The binder covered a largely hydrophobic surface formed by the N-terminal tail and the first and last helices of its target, an HTH arsR-type domain-containing protein from the Patescibacteria group. Every structure and binding outcome described here was computed, not measured.

Target sequence: MITNYRSLERVVKGFANHNRLKILELLKKEPELSVADIAERLKIGYENTSDHIRKLAIAGLVMKRNDGPNVRHKLTFRANSILVFCKKLE

Starting minibinder, 66 residues: SRRRDRLTEEQALALLRAIRDVLRAAPGGELPRAELERRTKREFRRRMPRRSWEPMEYLFDALIDP

Backbone model:
């Protein structure tokens, strides 16, 4: 088996961050949020939120849903599996 | 809590590093999936002796079998 380590690194580093974990947990509970929605819920700046969401998208953990001027976001299947892992650590 | 999230991050990074080191040690950088898991479990337990493998199995599966 050939494993692409850089792809795995991207995924782990994508979710191994406190704010990004909070974004994933929020989107699990309230799917289809815009950047502004997420920023408001988590009380972090819009620019910081946008950057976190971009990193999550590059890692394949969040996907965009273009709906005219308001881009909304939802979890991928891989992100759901990672949140199961996070819950098991409790 | 922020402390819990930090512990989650530390364990996830430890798993990533275990996978890296197992693959680096493998001839040709390749292993069958079952052997990769077995050696990664052993390396993870060495790095994190007070942590259970059982939760990590979920992360390992999510990373290797998306």
């Amino acid at each position: 088996m050939i494993t692409n380590y850089r792809s795995l690194e991207r995924v782990v580093k994508g979710f191994a961050n406190h704010n990004r974990l909070k974004i994933l947990e929020l989107l699990k509970k309230e799917p289809e949020l815009s950047v502004a929605d997420i920023a408001e819920r988590l009380k972090i700046g819009y620019e910081n939120t946008s950057d976190h969401i971009r990193k999550l998208a590059i890692a394949g953990l969040v996907m965009k849903r273009n709906d005219g001027p308001n881009v909304r976001h939802k979890l991928t299947f891989r992100a759901n599996s990672i949140l199961v892992f996070c819950k098991k650590l409790e | 809590s922020r402390r819990r999230d930090r512990l989650t991050e530390e364990q996830a990074l430890a798993l990533l590093r275990a996978i890296r080191d197992v693959l680096r040690a493998a001839p040709g950088g390749e292993l069958p999936r079952a052997e990769l898991e077995r050696r990664t479990k052993r390396e993870f337990r060495r790095r994190m002796p007070r942590r259970s493998w059982e939760p990590m199995e979920y992360l390992f599966d999510a990373l290797i079998d998306p």

Each round mutated the reference, the best design up to that point. Residues belong to the binder unless marked as the target's.

Round 1 made A12L in helix 1, where alanine rested against target F15. It was predicted to impair binding severely. No reliable complex emerged, suggesting that leucine was too large for this spot.

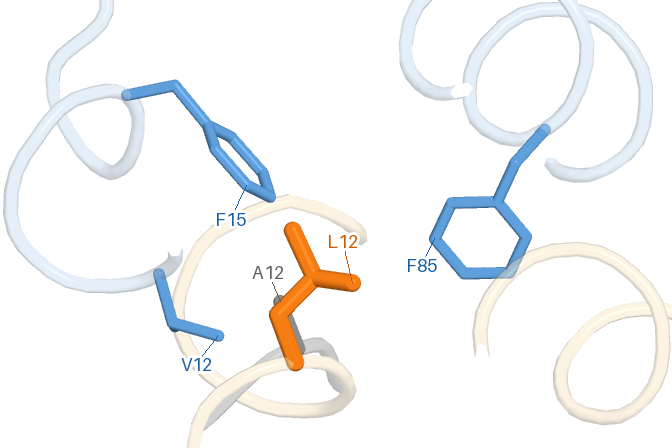
A12L near target V12, F15 and F85, with the old side chain gray, the new one orange and target residues blue. These views use one predicted model apiece and draw its polar contacts as dashes; the text goes by what most predictions agree on, which may be fewer bonds.

Round 2 paired E9Y and L16F in helix 1. E9 had touched target A16 and N17 and hydrogen-bonded to the backbone of target H18, while L16 lay against target Y5, L8, E9 and V12. The pair was predicted to be beneficial and entered the reference. Y9 met target A16, and F16 covered target Y5, L8 and E9. Aromatic rings may have covered this helix face better, though the round did not separate their contributions.

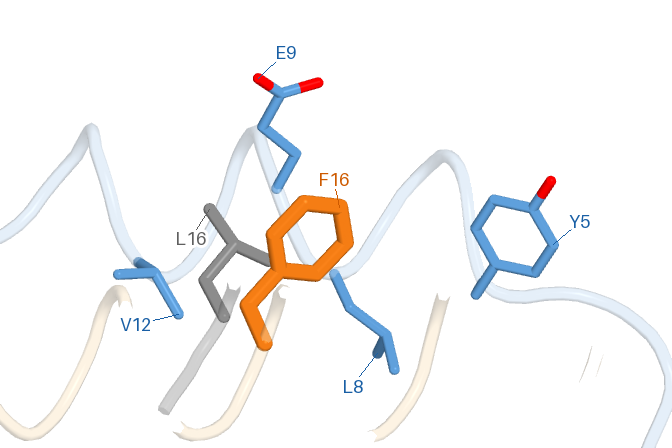
L16F beside target Y5, L8, E9 and V12.

Round 3 combined Y9F, R20M and R33N. Y9 had contacted target A16, R20 lay on target Y5, and R33 in helix 2 grazed target I2. The set was predicted to be highly damaging. It gave no dependable bound model, leaving the cause unresolved.

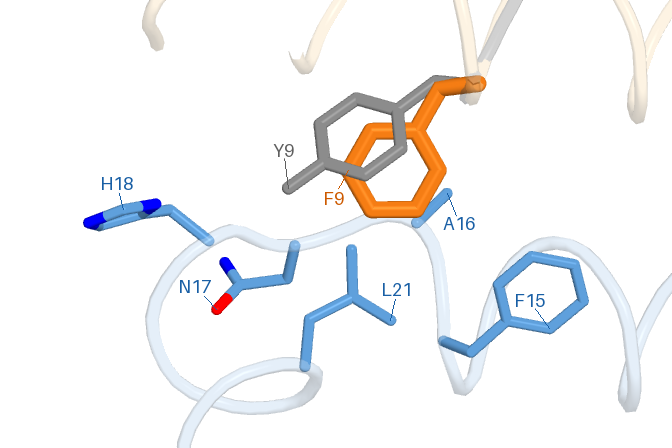
Y9F overlaid on the reference pose, near target A16, N17 and H18.

In round 4, R2E, Y9E and E30R changed residues that touched target H18, target A16, and target M1 and T3, respectively. Binding was predicted to be greatly impaired. Positions 9 and 30 kept their partners, but E2 hardly reached target H18. Losing the long arginine or the tyrosine ring could have been responsible.

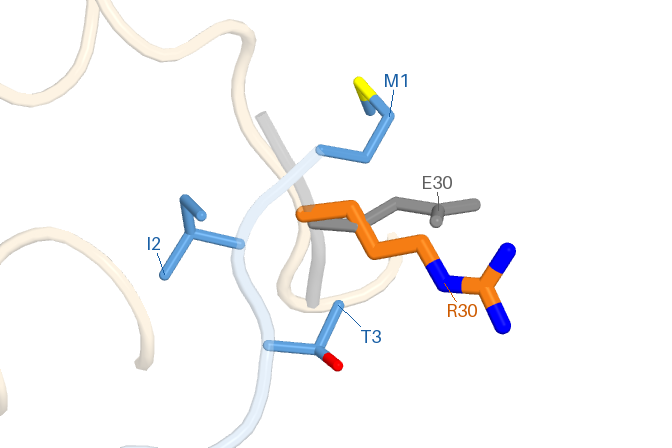
E30R beside target M1, I2 and T3.

Round 5 introduced T8W in helix 1 with L59V and A62Y in helix 3. T8 had touched target F85 and L89, and L59 target F15 and F85; A62 met target S81 and hydrogen-bonded through its backbone to target R78. The combination was predicted to be strongly deleterious, with no credible docking. Two bulky rings may have crowded the interface while valine left a gap.

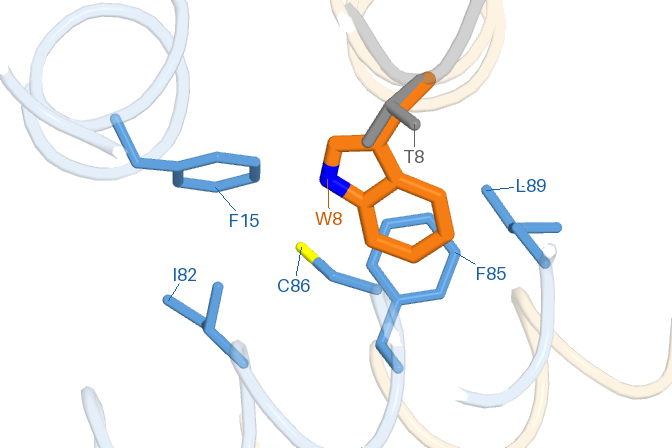
T8W overlaid on the reference pose, near target F15, F85 and L89.

Round 6 tried A12E, at the alanine facing target F15, and R33K, at the fringe of target I2. These were predicted to impair binding heavily, and the binder could not be placed reliably. A larger, charged residue against phenylalanine seemed the likelier problem, consistent with A12L.

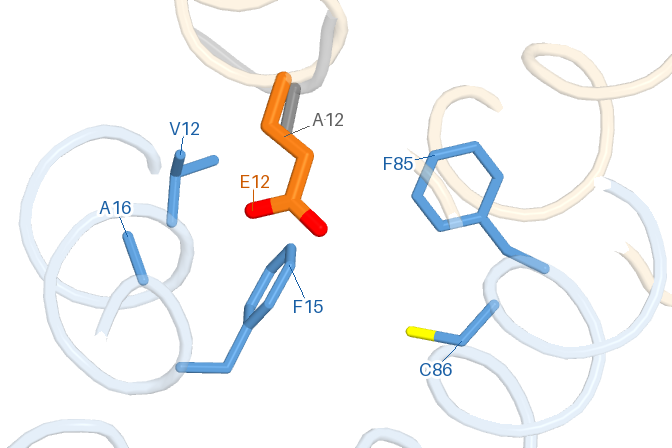
A12E overlaid on the reference pose, near target V12, F15 and F85.

Round 7 joined R2E, at the contact with target H18, to E30Y, in the loop beside target M1 and T3. The pair was predicted to be very damaging. E2 again only brushed target H18, Y30 kept only target M1, and L31 lost its backbone hydrogen bond to target I2. Either the repeated charge reversal or a disturbed loop could explain this.

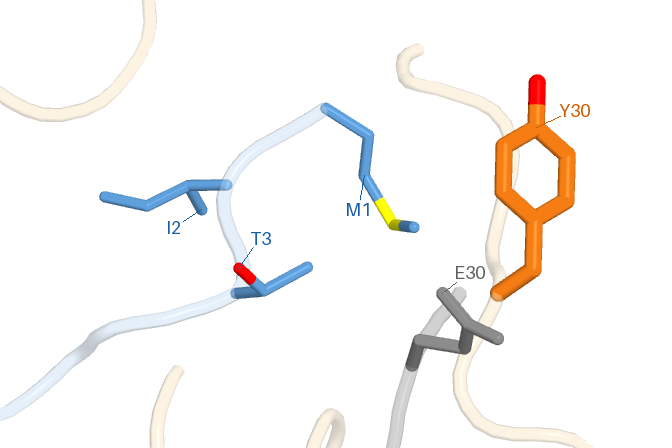
E30Y beside target M1, I2 and T3.

Round 8 made L13F in helix 1, where leucine scarcely reached target V12. This was predicted to improve binding and was carried forward. F13 lay across target V12, K13 and A16, so the larger ring probably buried nonpolar surface that leucine had left uncovered.

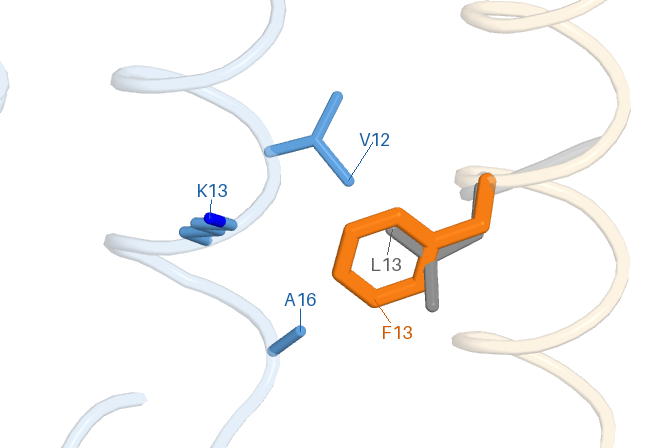
L13F beside target V12, K13 and A16.

Round 9 tested Y9I and I19V. In the current reference, Y9 touched target A16, N17 and L21 and hydrogen-bonded to the backbone of target N17 and H18; I19 met target L8. The pair was predicted to be neutral and was not kept. I9 retained target A16 and N17, and V19 retained target L8, suggesting that the tyrosine's hydrogen bonds were dispensable here.

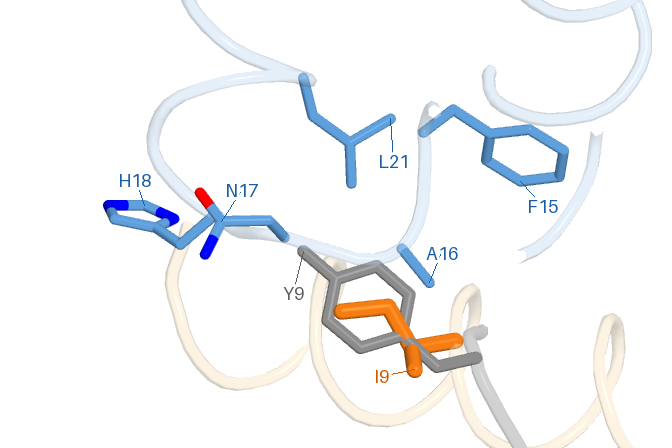
Y9I beside target A16, N17, H18 and L21.

In round 10, P32S replaced a loop proline resting on target M1. It was predicted to be markedly deleterious. S32 only skimmed target Y5, and target I2 lost its hydrogen bond to L31 and its packing with L23 and L36. The rigid proline probably shaped the loop to hold the target's tail.

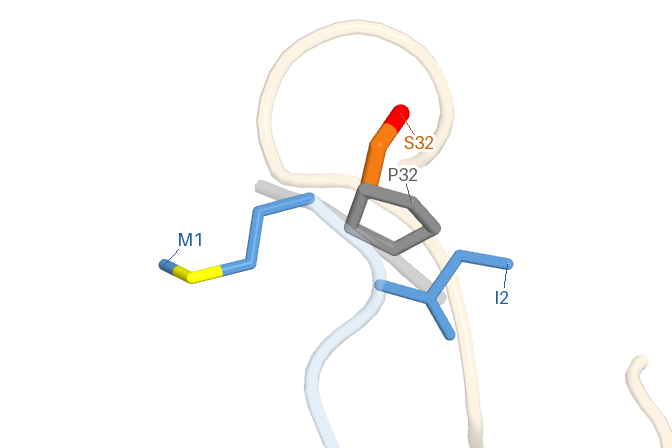
P32S near target M1 and I2, with the old binder overlaid on the new pose.

Round 11 brought together F13E, E30R and P55A. F13 had covered target V12, K13 and A16, E30 touched target M1 and T3, and P55 in helix 3 met target L89. Binding was predicted to be severely impaired, and no trustworthy arrangement was found. Trading the ring at 13 for a charge was one plausible cause.

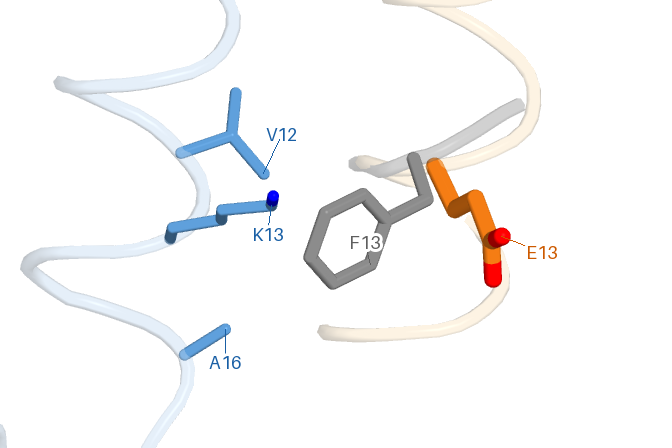
F13E overlaid on the reference pose, near target V12, K13 and A16.

Round 12 applied F13Q and F16L to two rings on the target's first helix, and L31A to the backbone partner of target I2. The trio was predicted to be highly damaging. Q13 only grazed target V12 and A31 lost the backbone bond, although L16 kept the ring's partners and added target V12. The modelled grip on both helix and tail appeared to loosen.

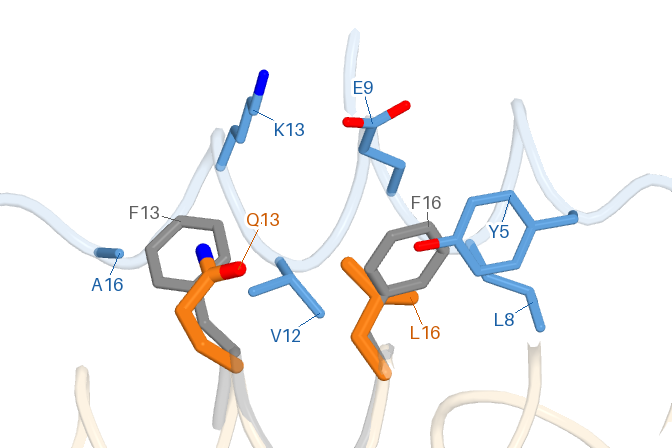
F16L and F13Q beside target Y5, L8, E9, V12, K13 and A16.

Round 13 coupled Y9L, at the tyrosine spanning target A16, N17, H18 and L21, with P32V, at the proline on target M1. They were predicted to be strongly deleterious and yielded no convincing complex. Since position 9 had accepted isoleucine and P32S had fared badly, suspicion fell on losing the proline.

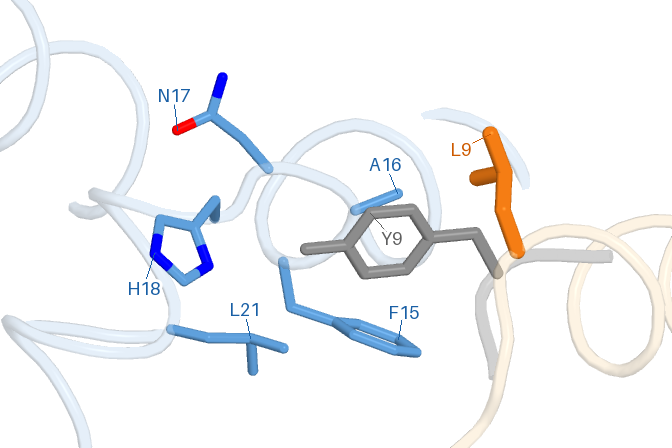
Y9L overlaid on the reference pose, near target A16, N17, H18 and L21.

Round 14 made F16L alone, removing the ring from target Y5, L8 and E9. The reversion was predicted to impair binding sharply. L16 touched those residues plus target V12, but I19 lost target L8 and L23 lost target Y5. Phenylalanine may therefore have helped seat its neighbors, which would support a role for L16F in round 2.

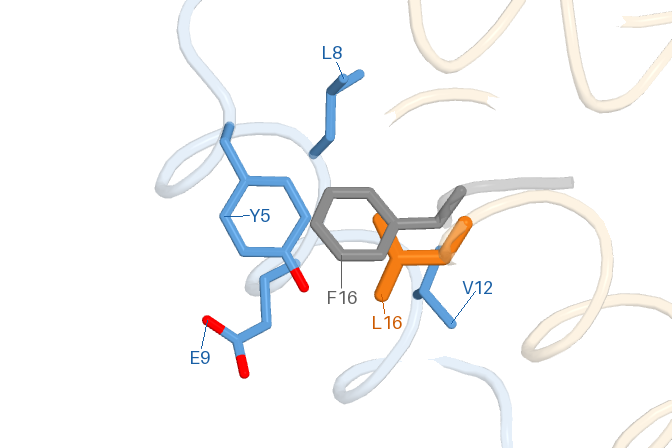
F16L beside target Y5, L8, E9 and V12.

In round 15, Y58F took the hydroxyl from a helix 3 tyrosine lying against target V84, F85 and K88. It was predicted to be severely damaging, leaving no reliable binding mode. The hydroxyl apparently mattered, but the contacts did not show why.

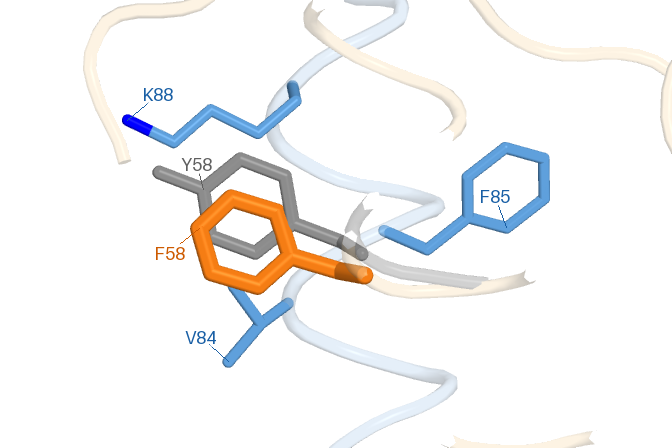
Y58F overlaid on the reference pose, near target V84, F85 and K88.

Round 16 combined R24L, L31A and Y58E. R24 had packed against and hydrogen-bonded to target Y5, L31 paired with the backbone of target I2, and Y58 covered target V84, F85 and K88. Together they were predicted to impair binding greatly. No dependable model resulted, perhaps because three attachment points changed at once.

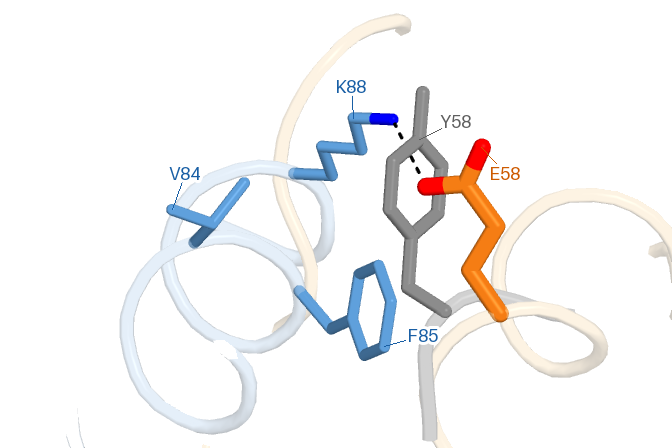
Y58E near target V84, F85 and K88.

Round 17 tried F13V and L63I. F13 had spanned target V12, K13 and A16, while L63 in helix 3 touched target L8, V11 and V12 and hydrogen-bonded through its backbone to target R78. The pair was predicted to be highly deleterious, and the binder's placement became uncertain. Both replacements were β-branched, a shape that may have suited these helical sites poorly.

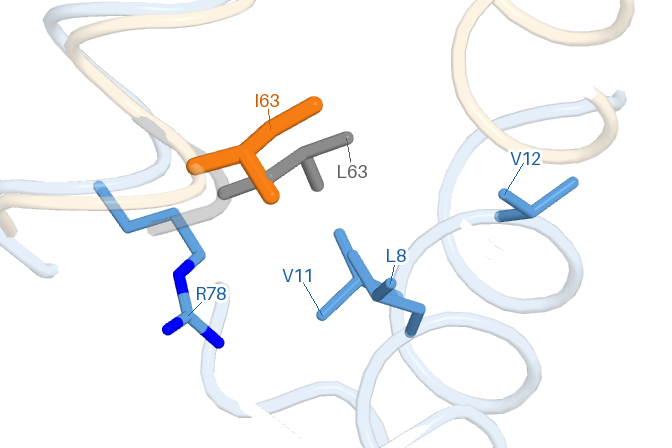
L63I near target L8, V11, V12 and R78.

Round 18 made T8I, E30R and E54D. T8 had touched target F85 and L89, E30 met target M1 and T3, and E54 in helix 3 had no consistent partner. The set was predicted to be advantageous and became part of the reference. I8 nestled among target F15, L21, C86 and L89, and R4 gained a salt bridge to target E25. R30 kept the same partners and D54 still had none, so better hydrophobic filling by I8 was the likeliest explanation, though it was never tested alone.

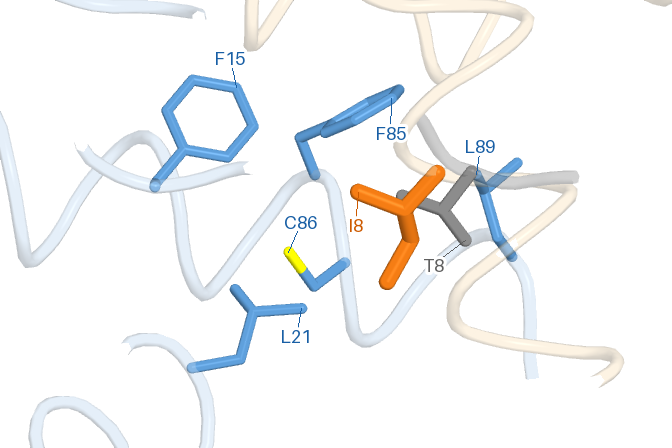
T8I among target F15, L21, F85, C86 and L89.

The best design overall carried T8I, E9Y, L13F, L16F, E30R and E54D, which together were predicted to improve binding greatly over the start, with a confidently modelled interface.

Final sequence: SRRRDRLIYEQAFALFRAIRDVLRAAPGGRLPRAELERRTKREFRRRMPRRSWDPMEYLFDALIDP

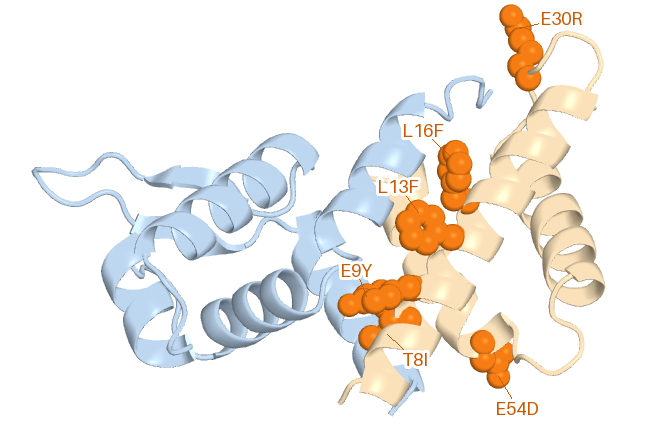
The final complex, with the target pale blue, the binder pale orange and side chains that differ from the start as orange spheres.

Against this target, the predictions favored a hydrophobic face on helix 1: isoleucine at 8 between target F15 and L89, a small alanine at 12 against target F15, and phenylalanines at 13 and 16 along the target's first helix. Position 9 accepted tyrosine or, alongside I19V, isoleucine. Polar contacts lined the edges, with R4 reaching target E25 and E90, D5 target H18, and R24 target Y5. The models also favored proline at 32, in a loop pairing L31 with the backbone of target I2, and tyrosine at 58, with L59 and L63 completing the helix 3 surface. They disfavored bulk at 12, leucine in place of either phenylalanine, and loss of P32 or the Y58 hydroxyl. R2E and polar residues at 13 also looked unfavorable, although they appeared only alongside other mutations.